# Antibody mutations against excinuclease ABC subunit C

Target, from bacterial excinuclease ABC subunit C: MWYVYFLELSNNSIYIGFSNNLKQRVTAHNDKRVPATAALLPAKLKSYIAVETREKAMSLEKYFKLGSGRAFAKKRFL

Starting antibody Fv: VH: QVQLVQSGAEVKKPGASVKVSCKASGYTFTDYQMHWVRQAPGQGLEWMGRILVQLDVTKYAPRLQDRVTMTRDTSTSTVYMELSSLRSEDTAVYYCARLGRYGGIAYWGQGTTVTVSS VL: DVVMTQSPLSLPVTLGQPASISCKSSQSVVDSNGINWLHWFQQRPGQSPRRLIYKASDRSSGVPDRFSGSGSGTDFTLKISRVEAEDVGVYYCMQDLHKPNTFGQGTRLEIK

Computed backbone of the complex, before any changes:
């Protein structure tokens, strides 16, 4: 099972990532082990989507990083 | 306003366990980590560990790892710290403490005195 | 463990005079983004600790502007520009970049 996840950072921005171990990955963010989010910690898990394959998770992550996907996520579940 | 209210003072014998509670209010309980810090009489501060409340993930100081357990109850907005196999050296004031919005410990409970004596 | 070394351990100060407290870490506490994960706390007699400064130089809400923090990497300083009677207590630095989190041994500030 793979997860596309949304973190709310301390500046209220949304970080999007994917992982096969959601707890471990969110913990790594909050332990400052992910440089992309470290300056804006603490991070709160806002929402996530579970899919069967890594390829689907990567594709969804790319979609949600685009303007249309970002707008959809904000409107529907963020 | 953020408040952290801890359980009352405890007197224990060596070898016993103690469980201290920390009830949080004034914020969304699952949004922030909770830390535990202790202070022996006349001594400095010692970090014991933290719990990521949302995900129930703990990290403990290595010196205490085999004796300390941190848990939470989201229905009562309460974090617990349990220390087992107590020794006289565990006599201290125990604090719960929450992270600030931009990181770093920021809000402290009133402290719970634990006295371990025979 | 990262050792945090404070100096001085005892700091007698005359009212209205400046005070300076040093904190040195045995390892760098700056992350790859240049953030210093070093915080300062004040503990007045009989009270819980109170955060004064976070991330080396940012003042917590409600902390007077006579308190300031500076430094980077391994060397940090807390300054009080004019000591007041209410400043009596013990001051601690703490790092939370490396686990376990570690505190300095404390600096007791007293009025002469």
């Amino acid at each position: 099972m793979w997860y596309v996840y949304f973190l709310e950072l301390s500046n209220n921005s949304i970080y999007i990532g994917f992982s096969n171990n959601l707890k471990q990955r969110v913990t790594a963010h909050n332990d400052k082990r992910v440089p992309a989010t470290a300056a804006l910690l603490p991070a709160k898990l806002k929402s996530y989507i579970a899919v069967e394959t890594r390829e689907k998770a990567m594709s969804l992550e790319k979609y949600f990083k685009l303007g249309s996907g970002r707008a959809f996520a904000k409107k529907r579940f963020l | 306003q953020v408040q952290l209210v801890q359980s009352g003072a405890e007197v224990k014998k060596p070898g016993a366990s103690v469980k201290v509670s920390c009830k949080a209010s004034g914020y969304t309980f699952t949004d922030y980590q909770m830390h535990w810090v202790r202070q022996a009489p006349g001594q400095g501060l010692e970090w014991m560990g933290r719990i990521l409340v949302q995900l129930d993930v703990t990290k403990y100081a290595p010196r205490l790892q085999d004796r300390v357990t941190m848990t939470r109850d989201t229905s009562t907005s309460t974090v617990y710290m349990e220390l087992s196999s107590l020794r006289s050296e565990d006599t201290a004031v125990y604090y719960c403490a929450r992270l600030g919005r931009y990181g770093g410990i920021a809000y402290w409970g009133q402290g719970t005195t634990v006295t371990v004596s025979s | 463990d990262v050792v945090m070394t404070q100096s001085p351990l005892s700091l007698p100060v005359t009212l209205g005079q400046p005070a300076s407290i040093s904190c040195k870490s045995s390892q760098s506490v700056v992350d790859s983004n240049g953030i210093n994960w070093l915080h300062w706390f004040q503990q007045r007699p009989g009270q819980s600790p109170r955060r004064l400064i976070y991330k080396a130089s940012d003042r917590s809400s409600g902390v007077p502007d006579r308190f300031s923090g500076s430094g980077s990497g391994t060397d940090f300083t807390l300054k009080i520009s004019r000591v007041e009677a209410e400043d009596v207590g013990v001051y601690y630095c703490m790092q939370d970049l490396h686990k376990p989190n570690t505190f300095g041994q404390g600096t007791r500030l007293e009025i002469k």

The target site spans a helix from Lys23 to Asp31, loop residues from Lys32 to Pro42, and a strand carrying Lys44 and Leu45, with Ser10 nearby. Antibody residues take the prefix H: (heavy) or L: (light), target residues take none, and numbering is sequential along each chain.

All structures and outcomes here are computed, and none is confirmed by experiment. Each mutant is made from and compared with the current lead, initially the starting antibody.

## 1. L:Lys55

Problem: What does tyrosine in place of L:Lys55 do in CDR-L2?

Solution: The calculation strongly disfavors it. The lysine only grazes Ala39 and Leu41, and the mutant cannot be placed reliably on the target, so contacts leave the loss unexplained.

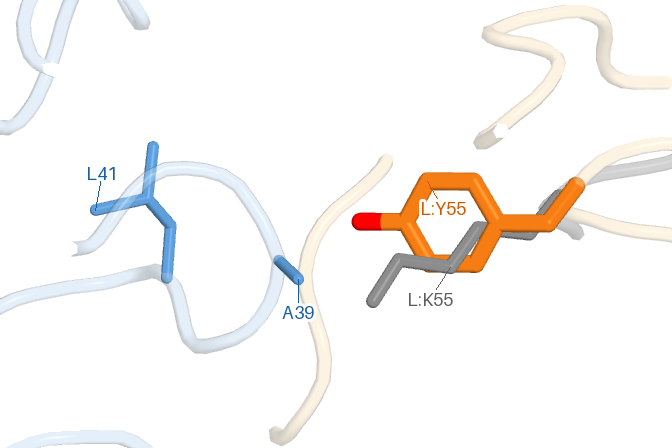
Tyrosine (orange, the new side chain) in place of L:Lys55 (gray, the old), with target Ala39 and Leu41 (blue). Each close-up shows one of several predicted models, with close polar atoms joined by dashes; the text goes by what most predictions agree on, which may be fewer bonds.

## 2. L:Asn33

Problem: How does phenylalanine in place of L:Asn33 fare in CDR-L1?

Solution: It is strongly disfavored. The asparagine hydrogen-bonds to the Pro35 backbone and rests against Ala39. A phenyl ring cannot make that bond, a plausible cause, although the mutant's position on the target is uncertain.

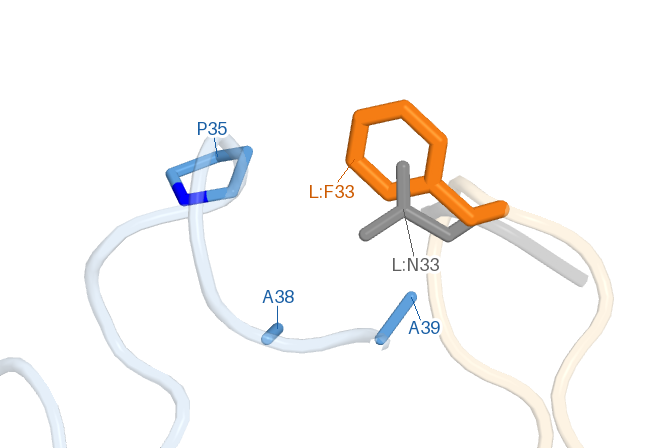
Phenylalanine in place of L:Asn33, overlaid on the earlier pose, with Pro35, Ala38 and Ala39.

## 3. H:Gly103 and L:Leu97

Problem: What follows from leucine in place of H:Gly103 (CDR-H3) with valine in place of L:Leu97 (CDR-L3)?

Solution: The pair is heavily disfavored. In the current lead, the glycine brushes Leu41 and Pro42 while L:Leu97 lies against Lys32. The mutant yields no dependable complex, and neither mutation can be blamed alone.

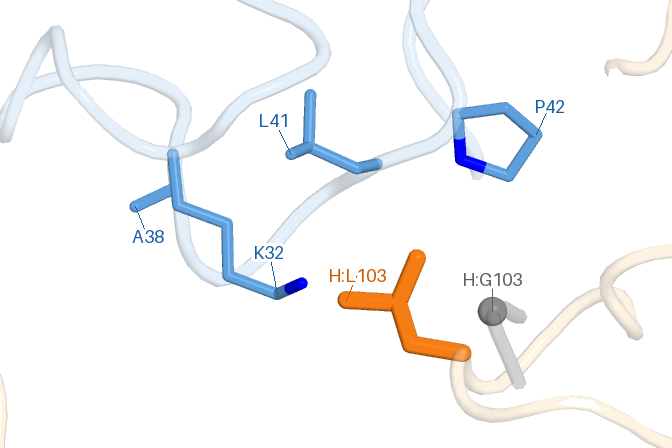
Leucine in place of H:Gly103, with Lys32, Ala38, Leu41 and Pro42.

## 4. H:Gln33

Problem: Does arginine in place of H:Gln33 suit CDR-H1?

Solution: The calculation disfavors it by a wide margin. The glutamine just reaches Asn30. A longer, charged side chain may not fit there, but the modelled complex is too uncertain to tell.

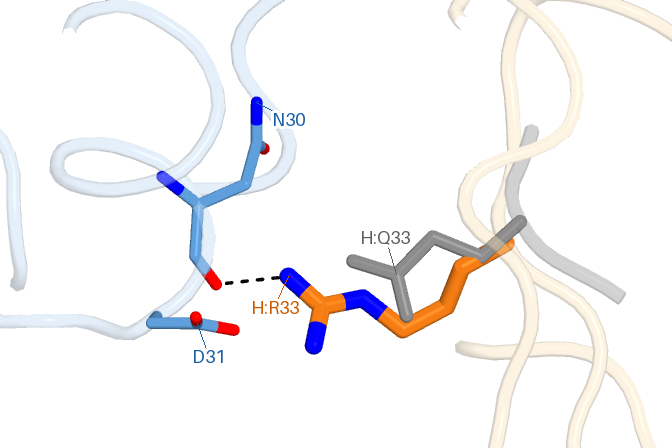
Arginine in place of H:Gln33, with target Asn30 and Asp31.

## 5. L:Lys99

Problem: What does phenylalanine in place of L:Lys99 do in CDR-L3?

Solution: It is favored, and this mutant becomes the current lead. The lysine sits near another positive charge, Lys32. Phenylalanine makes no lasting target contact, so the benefit probably comes from relieving repulsion. Elsewhere, H:Lys59 gains a salt bridge to target Asp31.

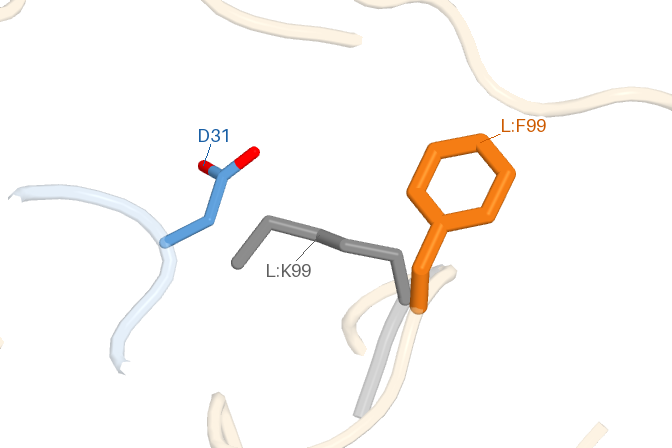
Phenylalanine in place of L:Lys99, with target Asp31.

## 6. H:Gly103

Problem: How does CDR-H3 take arginine in place of H:Gly103?

Solution: The calculation disfavors it. Glycine's light touch on Leu41 and Pro42 disappears, and arginine finds no consistent partner. L:Asn33 loses its packing against Ala39, as does L:Leu97 against Lys32. These losses may outweigh new contact between H:Leu52 and Asn30 and a salt bridge from L:Asp96 to Lys32.

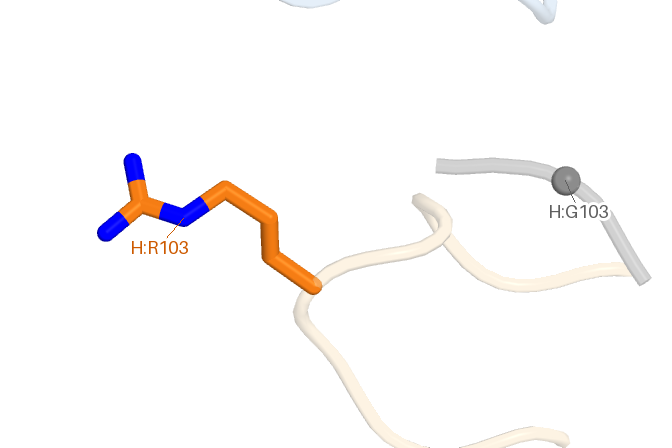
Arginine in place of H:Gly103, with the old binder overlaid on the new pose and no target residue close enough to draw.

## 7. H:Arg50

Problem: What happens with histidine in place of H:Arg50 in CDR-H2?

Solution: This mutant is disfavored. Arginine forms a salt bridge with target Asp31, whereas histidine, shorter and mostly neutral, does not engage the target. The missing charge pair is the likely cost, and H:Leu52 also loses contact with Thr27.

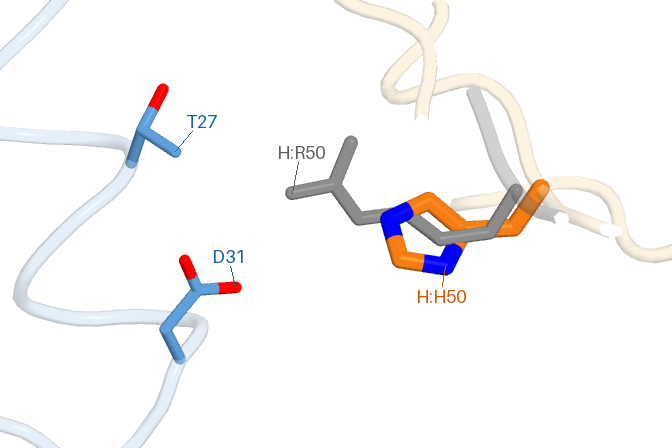
Histidine in place of H:Arg50, with target Thr27 and Asp31.

## 8. H:Lys59 and L:Leu97

Problem: How do glutamate in place of H:Lys59 (CDR-H2) and tryptophan in place of L:Leu97 (CDR-L3) fare together?

Solution: The calculation disfavors them. Glutamate turns the salt bridge with target Asp31 into a meeting of negative charges. Tryptophan keeps the Lys32 contact and adds Ala38. H:Leu52 reaches Asn30, but L:Asn33 loses its bond to Pro35. Repulsion is a reasonable suspect, though the mutations are not tested separately.

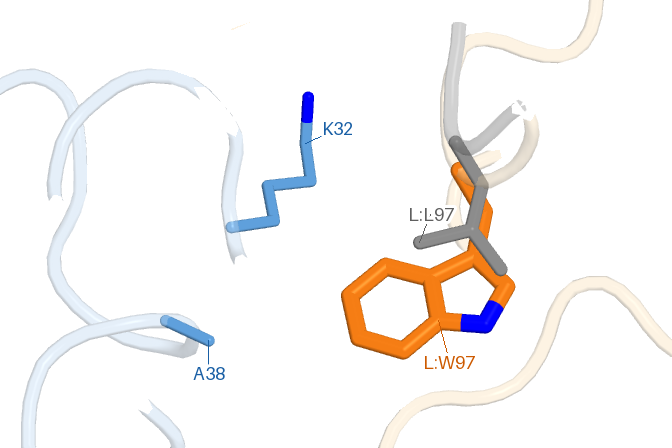
Tryptophan in place of L:Leu97, with Lys32 and Ala38.

## 9. H:Gly103 and L:Asn101

Problem: What follows from asparagine in place of H:Gly103 (CDR-H3) with aspartate in place of L:Asn101 (CDR-L3)?

Solution: The pair is favored, and both mutations enter the current lead. H:Asn103 settles against Leu41, which glycine only grazes, while L:Asn33 loses contact with Ala39. Neither residue at L:101 holds a target contact. The added packing may help, but the credit belongs to the pair.

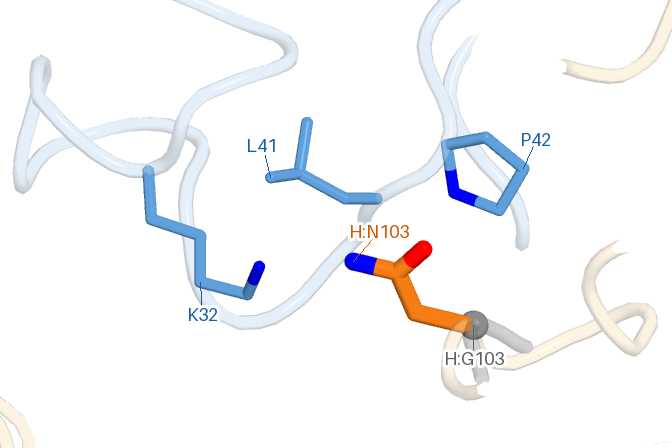
Asparagine in place of H:Gly103, with Lys32, Leu41 and Pro42.

## 10. L:Asp96

Problem: Does threonine in place of L:Asp96 suit CDR-L3?

Solution: The calculation strongly disfavors it. Both residues hydrogen-bond to Lys32 through their own backbone, and framework residue L:Trp37 gains contact with Ala38. The contacts do not explain the drop, though losing a negative charge near Lys32 may matter.

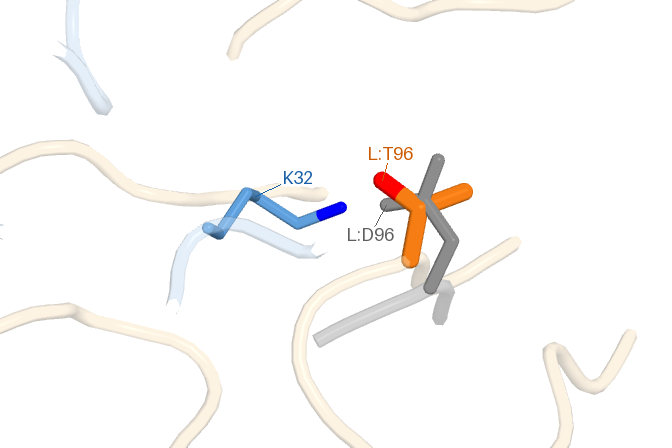
Threonine in place of L:Asp96, with Lys32.

## 11. L:Phe99

Problem: What does lysine in place of L:Phe99 do in the present CDR-L3?

Solution: The reversal is disfavored. Where phenylalanine stays clear of the target, lysine again brings positive charge close to Lys32, and the salt bridge from H:Lys59 to target Asp31 vanishes. This mirrors mutant 5 and supports the electrostatic reading.

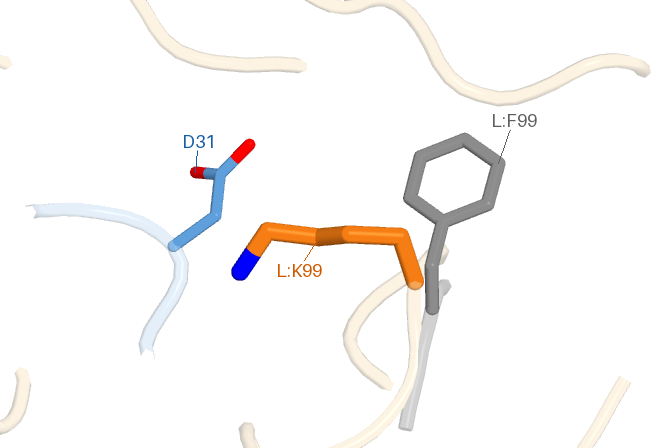
Lysine in place of L:Phe99, with target Asp31.

## 12. H:Gly100 and L:Asp96

Problem: How do tyrosine in place of H:Gly100 (CDR-H3) and glutamate in place of L:Asp96 (CDR-L3) fare?

Solution: Together they are heavily disfavored. Tyrosine, like glycine, only skims Pro42. Glutamate keeps the backbone bond to Lys32 and adds packing and a salt bridge there, while H:Leu52 gains Asn30 and L:Trp37 gains Ala38. These richer contacts cannot account for the result, and either mutation could be responsible.

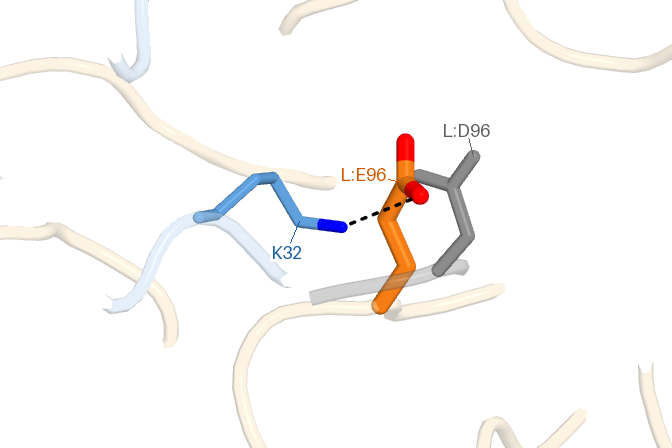
Glutamate in place of L:Asp96, with Lys32.

## 13. L:Asp96

Problem: What happens with tryptophan in place of L:Asp96?

Solution: It is disfavored by a large margin. The backbone bond persists, the new residue lies against Lys32, and H:Leu52 and L:Trp37 again reach Asn30 and Ala38, respectively. Extra packing apparently cannot replace what aspartate supplies.

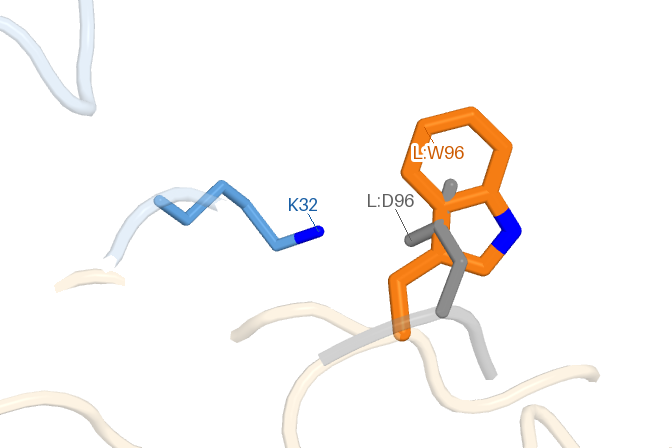
Tryptophan in place of L:Asp96, with Lys32.

## 14. H:Asp31 and H:Arg50

Problem: What comes of tyrosine in place of H:Asp31 (CDR-H1) with asparagine in place of H:Arg50 (CDR-H2)?

Solution: The calculation disfavors the combination. Tyrosine still leans on Lys44 but trades that salt bridge for a hydrogen bond to Lys46. Asparagine gives up the bridge to target Asp31, and H:Leu52 leaves Thr27, as in mutant 7. Lost charge pairing probably matters, but the tyrosine's own effect is unknown.

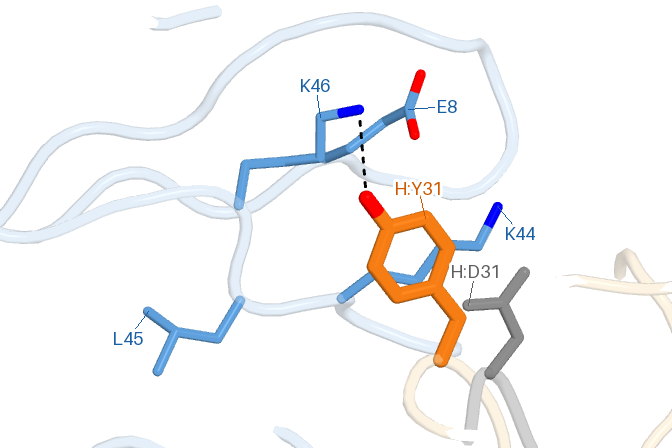
Tyrosine in place of H:Asp31, with Glu8, Lys44, Leu45 and Lys46.

## 15. L:Asp96

Problem: How does CDR-L3 take glycine in place of L:Asp96?

Solution: Glycine is strongly disfavored. The backbone bond to Lys32 survives and H:Leu52 gains Asn30, so contacts again offer no explanation. Taken together, the replacements suggest that aspartate's short, acidic side chain suits the neighborhood of Lys32 or supports the loop's shape.

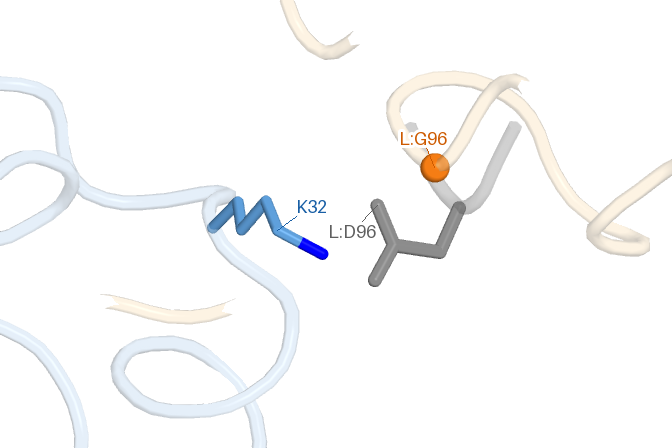
Glycine in place of L:Asp96, with Lys32.

## 16. H:Leu99

Problem: Does alanine in place of H:Leu99 suit CDR-H3?

Solution: The calculation favors it, making this the current lead. Neither residue keeps a target contact, but nearby H:Tyr102 leaves Ser10, rests on Ala39 and forms a backbone-to-backbone hydrogen bond with Leu41. H:Leu52 also gains Asn30. The smaller side chain may let CDR-H3 settle more snugly along the target loop.

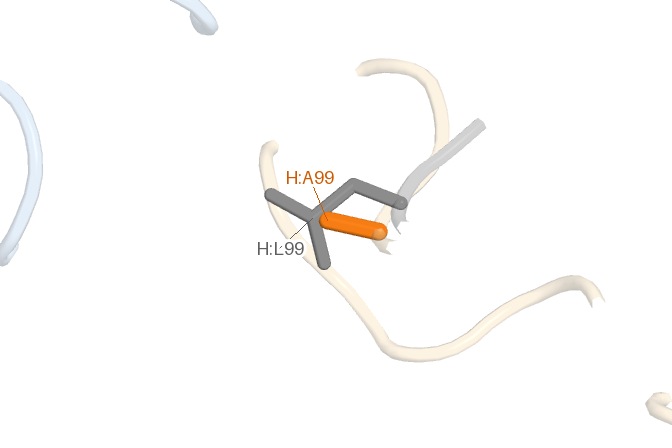
Alanine in place of H:Leu99, with no target residue near enough to show.

## What the target wants

The best design overall carries alanine in place of H:Leu99, asparagine in place of H:Gly103, phenylalanine in place of L:Lys99 and aspartate in place of L:Asn101. The calculation strongly favors it over the start and predicts its interface with confidence.

Its sequence: VH: QVQLVQSGAEVKKPGASVKVSCKASGYTFTDYQMHWVRQAPGQGLEWMGRILVQLDVTKYAPRLQDRVTMTRDTSTSTVYMELSSLRSEDTAVYYCARAGRYNGIAYWGQGTTVTVSS VL: DVVMTQSPLSLPVTLGQPASISCKSSQSVVDSNGINWLHWFQQRPGQSPRRLIYKASDRSSGVPDRFSGSGSGTDFTLKISRVEAEDVGVYYCMQDLHFPDTFGQGTRLEIK

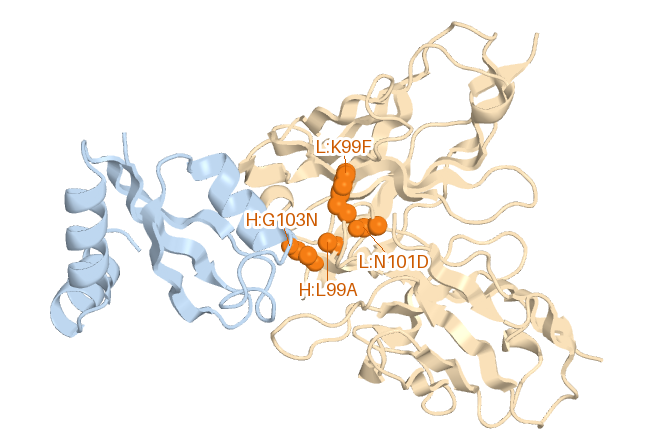
The whole final complex, with the target pale blue, the binder pale orange and side chains that differ from the start as orange spheres.

The predictions favor matched charges: positive H:Arg50 and H:Lys59 facing target Asp31, and aspartate at L:96, which forms a salt bridge with Lys32 in the final model. H:Asp31 likewise pairs with Lys44, though it is never varied alone.

Along the target loop, they favor small amides. L:Asn33 bonds to the Pro35 backbone, while H:Asn103, introduced alongside L:Asp101, ends up against Leu41 and Pro42 and hydrogen-bonded to Asn30. A small residue at H:99 appears to help H:Tyr102 engage this loop.

Positions never varied complete the modelled interface. Aliphatic H:Leu52, H:Leu55 and H:Val57 cover the helix, H:Gln54 bonds to the Leu45 backbone, and H:Tyr32, L:Ile35 and L:Trp37 lie against the loop.

The predictions argue against lysine at L:99, replacing H:Arg50 or L:Asp96, arginine at H:33 or H:103, and the aromatic residues tried at L:33 and L:55. They favor complementary charge and modest side-chain size over simply adding contacts.